Scientist: What surface does this minibinder cover on its target, a DUF2808 domain-containing protein from Leptolyngbyaceae? Here are the sequences.

Target: MLLQAQPAETQTKTPIQAEQKDAPLPPLPANCRPLPLVGGDGSAVTKTASVPGMRVPIPGPLPSIGVRNNWNTDWFVPSGQAFRTYRVVFMPHSDAEYSVNMTLKYPDESIDQFYRERGRRFTANKVVVIDTSPRTDLQPFQVNTNIGGLQSVGARYTVAVAGCL

Starting binder: MSQEMLDIIAEAVKKKLEKRLPLPEGAELIVEPEPEGDDDYLVVRIRSKDGELKHKLKIEPDFDEEDFEDLE

A model of the two together, with the target as the first chain:
């Protein structure tokens, strides 16, 4: 956290605040391959965390409706790939409290929640790298991240997932 | 869906967000419907002295809870 001006009323300094640009994701190690986004192009996505989603009751005989947030992102694991690890690269671009959940999804309907933080404060442009190993008997078909929370509305971040051999 | 129903939904969403969302002092929360072809959306704006945040949210049939955080 190096963006704050010095706190001194009697000092004559003028903080020269360069606008903090989003730091790019670090390059992947040679043994890692980026995984493709579900419903998008490429492997990395930058999001501004939306307001929370909710159910809304409506008049009449129809069931309630949903208003969906943008907190979930999925990546495909290509069939026929046997990665030894999956790497999530999470780059917050805001000094904010994010709630973060990362999951491997398996074809047998099992899941592995391998990372969970509830309202953790992250530092803008300080990358977070989370590695996990899949089951030895089955490969996942997707990796999911859920990144958001009430305290992170409007917070920006970039996230990508890779498989590593 | 009808404009009347969309207005009801927008007002309900606004009330839920006002109750639970930690807004900066003096911020204005605006929720408006924005139908687009065969889909319906809400546009949520949070205006403060420092600027405006805008989110476009799709209105969908009720489905799997993993995509929602229930404020109530």
């Amino acid at each position: 956290m190096l963006l704050q001006a010095q706190p001194a009323e009697t000092q004559t300094k003028t903080p020269i605040q360069a606008e903090q640009k989003d730091a790019p994701l670090p390059p992947l190690p040679a043994n890692c391959r980026p995984l493709p986004l579900v419903g998008g192009d490429g492997s990395a996505v930058t999001k501004t965390a939306s307001v929370p989603g909710m159910r809304v009751p409506i008049p009449g005989p129809l069931p309630s409706i949903g208003v969906r947030n943008n907190w979930n992102t999925d990546w495909f694991v290509p069939s026929g790939q046997a990665f030894r690890t999956y790497r999530v690269v999470f780059m917050p671009h805001s000094d904010a409290e994010y709630s973060v959940n990362m999951t491997l999804k398996y074809p047998d309907e099992s899941i592995d929640q391998f990372y969970r933080e509830r309202g953790r404060r992250f530092t803008a442009n300080k990358v977070v790298v989370i590695d996990t190993s899949p089951r030895t008997d089955l490969q996942p078909f997707q990796v999911n991240t859920n990144i958001g929370g009430l305290q992170s509305v409007g917070a920006r971040y970039t996230v990508a997932v890779a498989g590593c051999l | 869906m009808s404009q009347e129903m969309l207005d009801i939904i927008a007002e309900a969403v606004k009330k839920k967000l006002e109750k639970r969302l930690p807004l900066p002092e003096g911020a204005e929360l605006i929720v408006e419907p924005e139908p687009e072809g065969d889909d319906d959306y809400l546009v949520v704006r949070i205006r403060s002295k420092d600027g405006e945040l805008k989110h476009k949210l799709k209105i969908e049939p009720d489905f799997d809870e993993e995509d929602f955080e229930d404020l109530e």

Colleague: It covers largely hydrophobic loops, including target Val51, Met54, Ile58 and Val153, and the exposed strand edge from Ile65 to Val67. The binder's first helix lies against the loops, and its third strand pairs with that edge. All structures and binding effects here are computed, not measured.

Scientist: What does the first trial, M5E+P61K, do?

Colleague: Predicted binding is essentially unchanged. In the binder's helix, Glu5 loses methionine's contacts with target Ile58 and Pro59, while Lys61, on the third strand, reaches target Ile65. Loss and gain may cancel, or both may matter little.

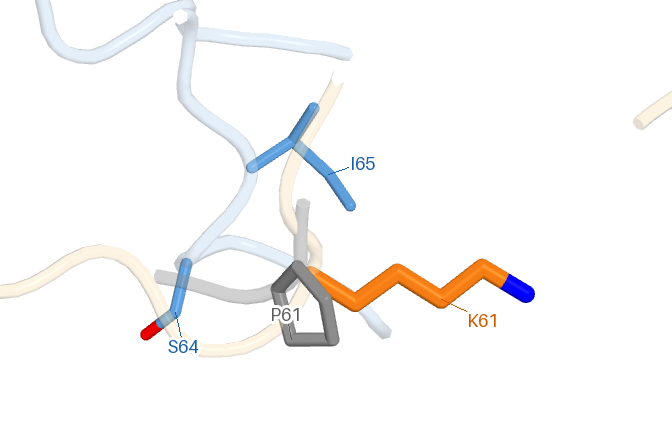
P61K beside target Ser64 and Ile65, with the old side chain gray, the new one orange and target residues blue. Only one of the repeated predictions is pictured each time, with dashes for its possible hydrogen bonds; the text goes by what most predictions agree on, which may be fewer bonds.

Scientist: How about A12I+E60H?

Colleague: Again, predicted binding stays about level. The binder's larger Ile12 reaches target Val56 and Pro57 from the helix. His60 gives up glutamate's salt bridge to target Arg68 but keeps the backbone hydrogen bond to Gly66, so that bridge may be dispensable.

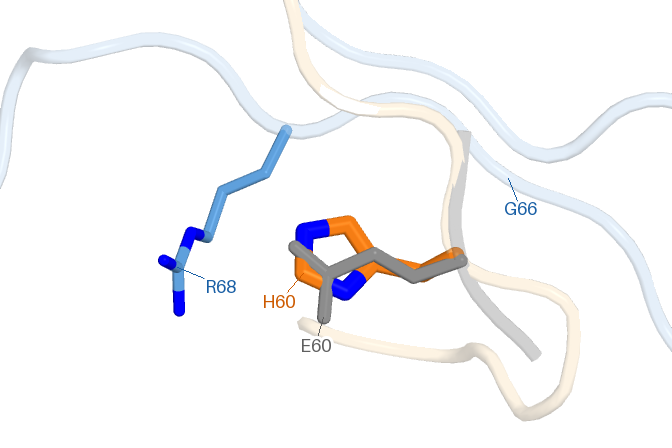
E60H with target Gly66 and Arg68.

Scientist: And I46F+E60M?

Colleague: That trial reduces predicted binding. On the binder's second strand, Ile46 grazes target Val51 and Val153, whereas phenylalanine makes no lasting contact. Met60 loses the salt bridge, but so does His60, which makes me suspect the ring at 46.

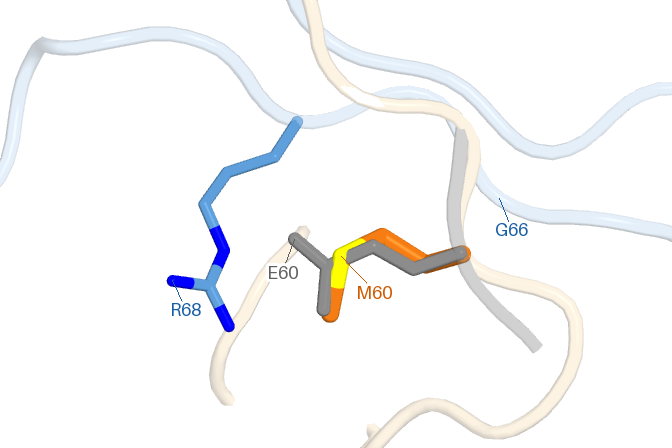
E60M with target Gly66 and Arg68.

Scientist: What happens with L21W+I46Y?

Colleague: Predicted binding is sharply reduced. The binder's loop residue 21 touches target Val153 as either leucine or tryptophan, while Tyr46 stays clear of the target. Binder Phe63 and Glu65 also lose packing against target Arg68 and Arg55, respectively. Extra bulk may disturb the binder's own packing, though neither swap is isolated.

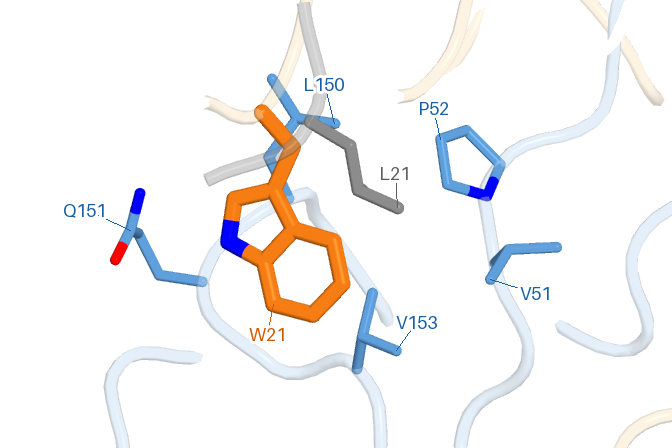
L21W near target Val51, Pro52, Leu150, Gln151 and Val153.

Scientist: What about F63I alone?

Colleague: It leaves predicted binding about unchanged. Phe63, in the loop after the binder's third strand, rests against target Arg68. Isoleucine loses that contact, which apparently contributes little.

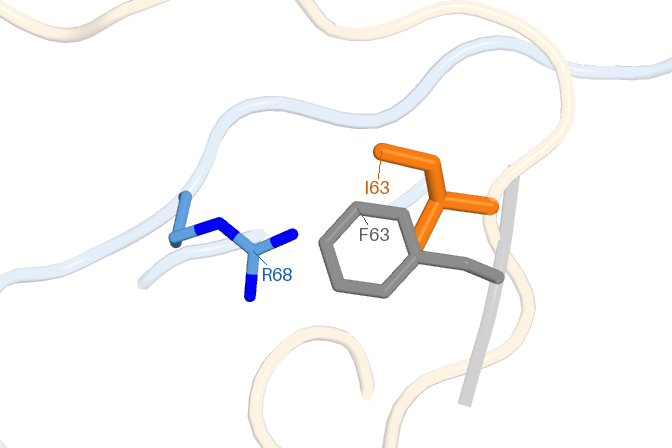
F63I beside target Arg68.

Scientist: And F68E+E69Q, farther along that loop?

Colleague: There is no real change in predicted binding. Binder Glu68 abandons the ring's contacts with target Gly53 and Met54, and Gln69 loses a faint touch on target Asn69 and Trp71. Binder Phe63 now meets target Met54, perhaps compensating.

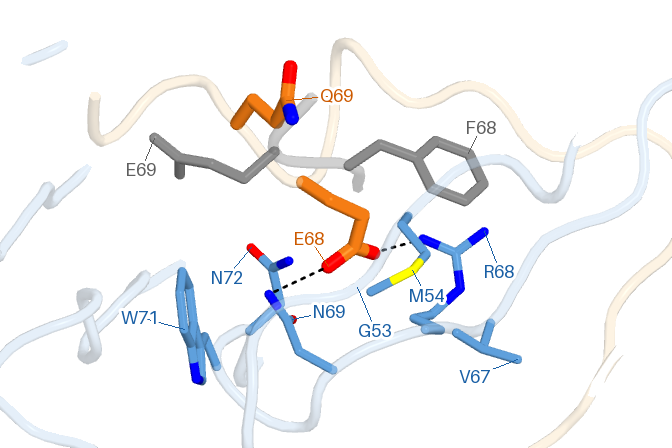
F68E+E69Q near target Gly53, Met54, Asn69 and Trp71.

Scientist: How does H55G+I59P fare?

Colleague: Predicted binding is greatly reduced. Both sit on the binder's third strand. Gly55 loses histidine's contact with target Ser50, and Pro59 only brushes target Ile65, which isoleucine lies against. Glycine adds flexibility and proline lacks a backbone NH, so either could unsettle the strand.

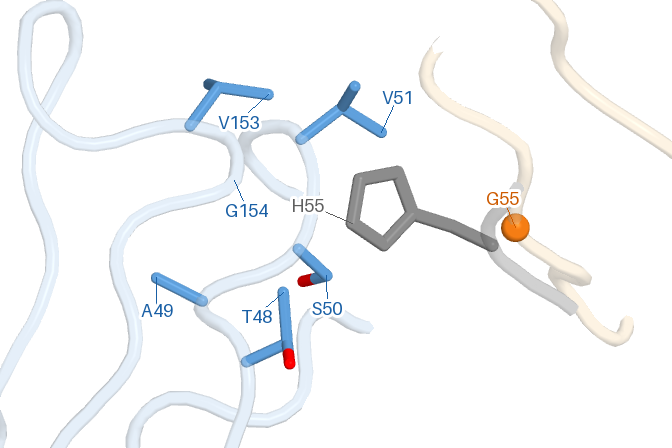
H55G near target Thr48, Ala49, Ser50 and Val51.

Scientist: What comes of L42K+I59M?

Colleague: A large reduction in predicted binding. Binder Met59 retains the contact with target Ile65, but Lys42, on the second strand, loses leucine's contact with target Val67. A charge in this hydrophobic spot is the likelier problem, although methionine could contribute.

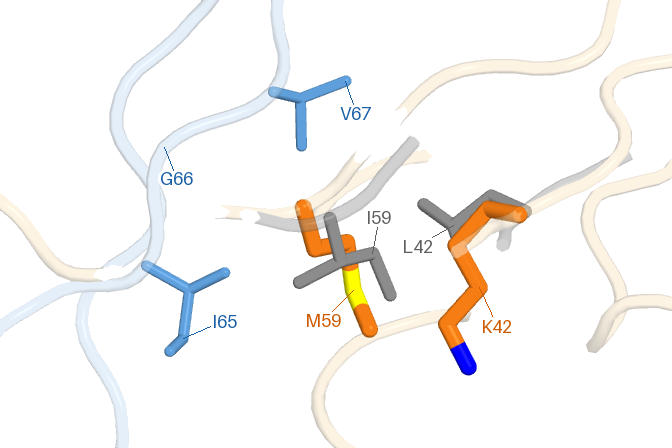
L42K+I59M beside target Ile65, Gly66 and Val67.

Scientist: And E60V+P61H?

Colleague: Predicted binding is improved, making this the best design so far. Binder Val60 loses the salt bridge but keeps the backbone bond and lies against target Gly66 and Arg68. His61 reaches target Ile65, where proline only skims Gly66. Valine favors strands, and replacing proline restores a backbone NH, so the strand may sit better. Lys61 also reaches Ile65 without a net gain, so that contact alone is a doubtful explanation.

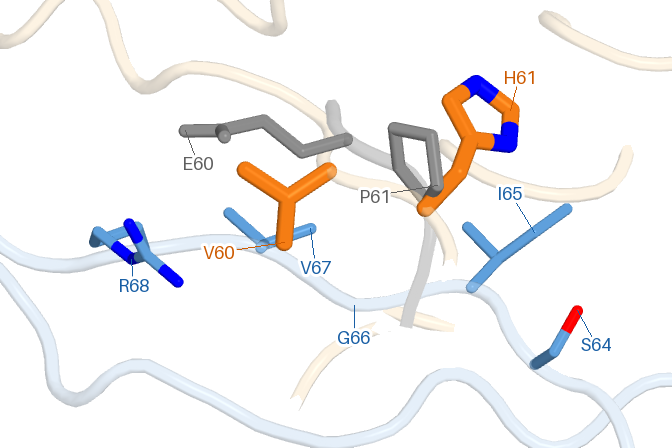
E60V+P61H along target Ser64 through Arg68.

Scientist: Building on that, what does H55F do?

Colleague: It improves predicted binding and is carried forward. Binder His55 touches target Thr48 and Ser50 and hydrogen-bonds to the Thr48 backbone. Phenylalanine forfeits that bond but extends its contacts to target Ala49, Val51 and Val153. Burying a nonpolar ring among those side chains seems worth more than the polar link.

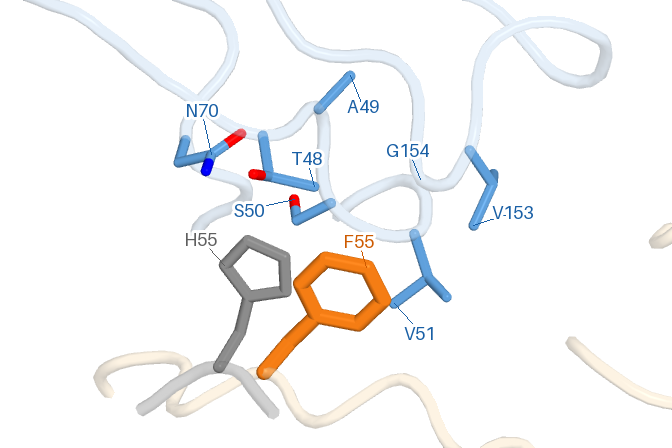
H55F among target Thr48, Ala49, Ser50, Val51 and Val153.

Scientist: What about the charge reversal E65R?

Colleague: Predicted binding is virtually unchanged, so Glu65 stays. This binder loop residue forms a salt bridge with target Arg55, which arginine merely grazes. An exposed ion pair may be worth little when water competes for both charges.

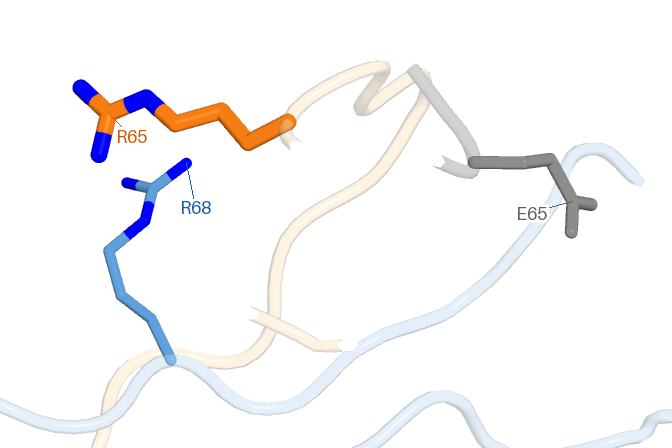
E65R near target Arg68, with the old binder laid onto the new pose.

Scientist: And R20E+F55I?

Colleague: Predicted binding is reduced substantially. Binder helix residue 20 skims target Leu150 with either charge. Ile55 keeps only target Ser50, losing Thr48, Ala49, Val51 and Val153. That suggests hydrophobicity needs a ring's reach here, though the charge reversal may share the blame.

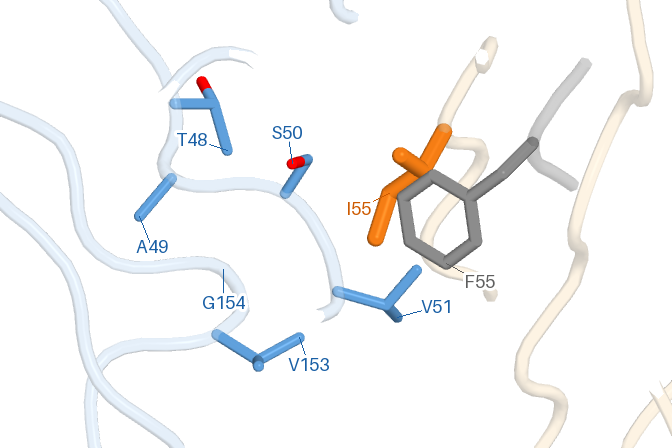
F55I among target Thr48, Ala49, Ser50, Val51 and Val153.

Scientist: What does D62E+F63Y give?

Colleague: Much the same predicted binding. Like aspartate, the binder's Glu62 stays at the fringe, near target Ser64. Tyr63 keeps the contacts that phenylalanine now makes with target Arg55, Ser64 and Ile65, losing only Gly66. Both swaps are conservative.

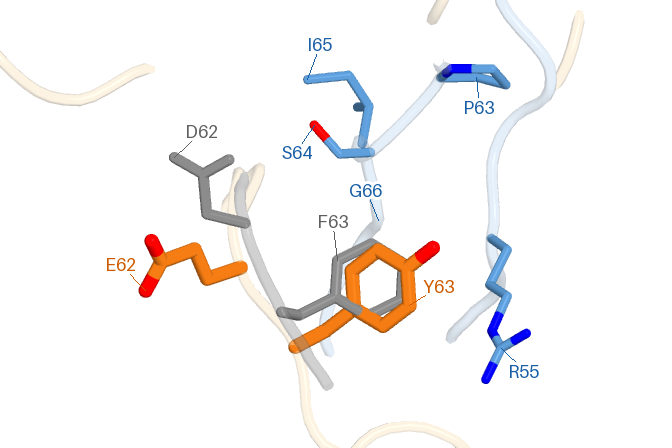
D62E+F63Y near target Arg55, Ser64, Ile65 and Gly66.

Scientist: And D62N by itself?

Colleague: Predicted binding remains essentially unchanged. Binder Asn62 forms a backbone hydrogen bond with target Ser64, which aspartate only brushes. Extending the pairing into this loop apparently adds little.

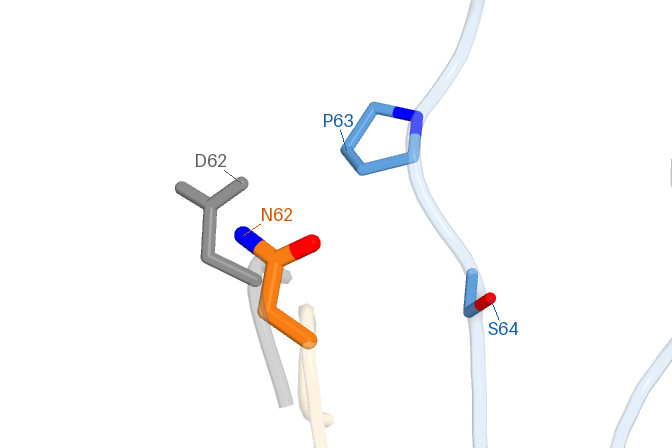
D62N beside target Pro63 and Ser64.

Scientist: How about F63K?

Colleague: That also leaves predicted binding roughly level. Binder Lys63 sheds the ring's packing and just skims target Ser64, while binder Glu65 gains a salt bridge to target Arg68. Given the isoleucine and tyrosine trials, position 63 looks permissive.

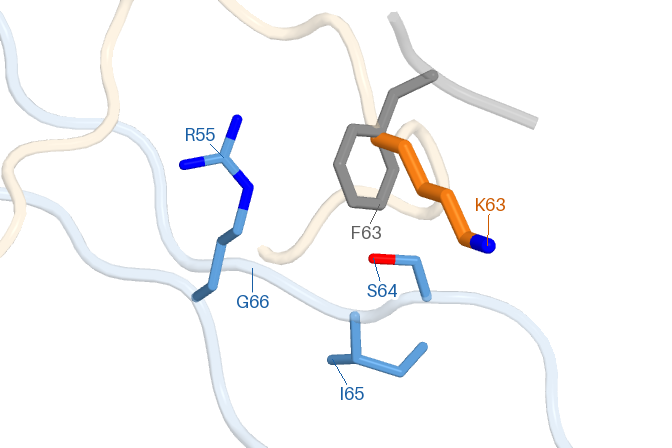
F63K near target Arg55, Ser64, Ile65 and Gly66.

Scientist: What happens with V13F+L71P?

Colleague: Predicted binding is improved, and both swaps join the best design so far. In the binder's helix, Val13 touches only target Met54, whereas phenylalanine also reaches Val51, Val56 and Val67. In the binder's tail, Pro71 trades leucine's faint contact with target Leu150 for Trp71 and Ser99. The phenylalanine plausibly fills a hydrophobic hollow, and proline suits an aromatic face, but their contributions cannot be separated.

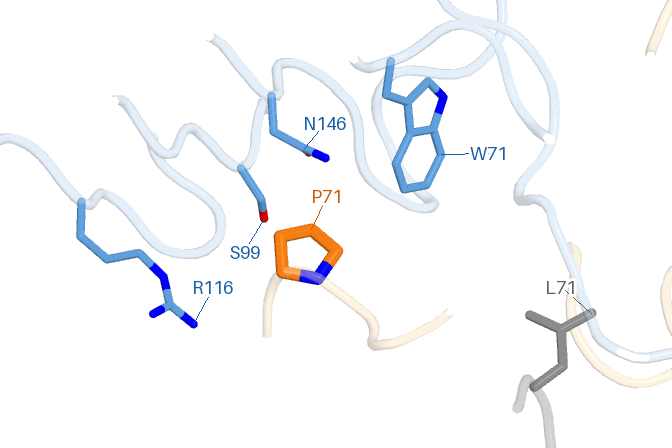
L71P near target Trp71, Ser99, Arg116 and Asn146, with the old binder laid onto the new pose.

Scientist: And F13V+L17R?

Colleague: Predicted binding is reduced steeply, and the binder shifts position. Its Val13 now meets target Ile65 instead of the hollow. Arg17, a helical turn away, loses leucine's contacts with target Val51, Pro52 and Met54. Earlier designs accommodate Val13, so a charge facing that nonpolar patch probably drives the shift.

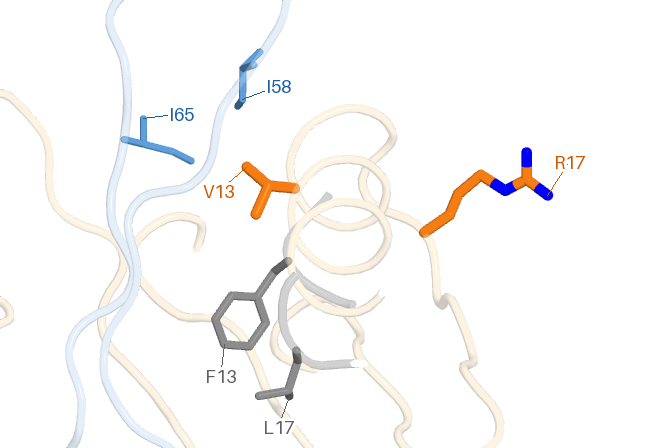
F13V+L17R with target Ile58 and Ile65, the old binder laid onto the new pose.

Scientist: Which design is best overall?

Colleague: The one carrying V13F+H55F+E60V+P61H+L71P. Its predicted binding is greatly improved over the start, and its interface is modelled with confidence.

Its sequence is: MSQEMLDIIAEAFKKKLEKRLPLPEGAELIVEPEPEGDDDYLVVRIRSKDGELKFKLKIVHDFDEEDFEDPE

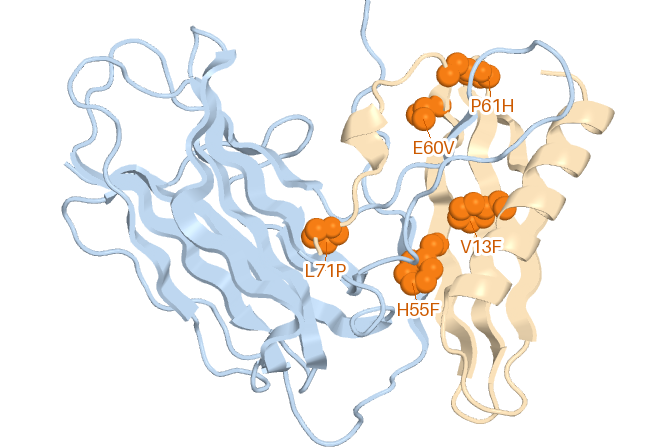
The whole final complex, with the target pale blue, the binder pale orange and side chains that differ from the start as orange spheres.

Scientist: So what does this target want from a binder?

Colleague: The predictions favor hydrophobic coverage around target Val51, Met54, Val67 and Val153, beside backbone pairing with Gly66 and Arg68. On the binder, the clearest preference is phenylalanine at 55. They also favor Phe13 together with Pro71, and Val60 together with His61, while retaining nonpolar Leu17, Leu42, Ile46 and Ile59.

The binder's loop positions 62, 63, 65, 68 and 69 look tolerant, and the salt bridges seem optional. Judging from paired swaps, the predictions disfavor positive charges at binder positions 17 and 42, aromatic rings at 46, smaller side chains at 55, and proline within the pairing strand.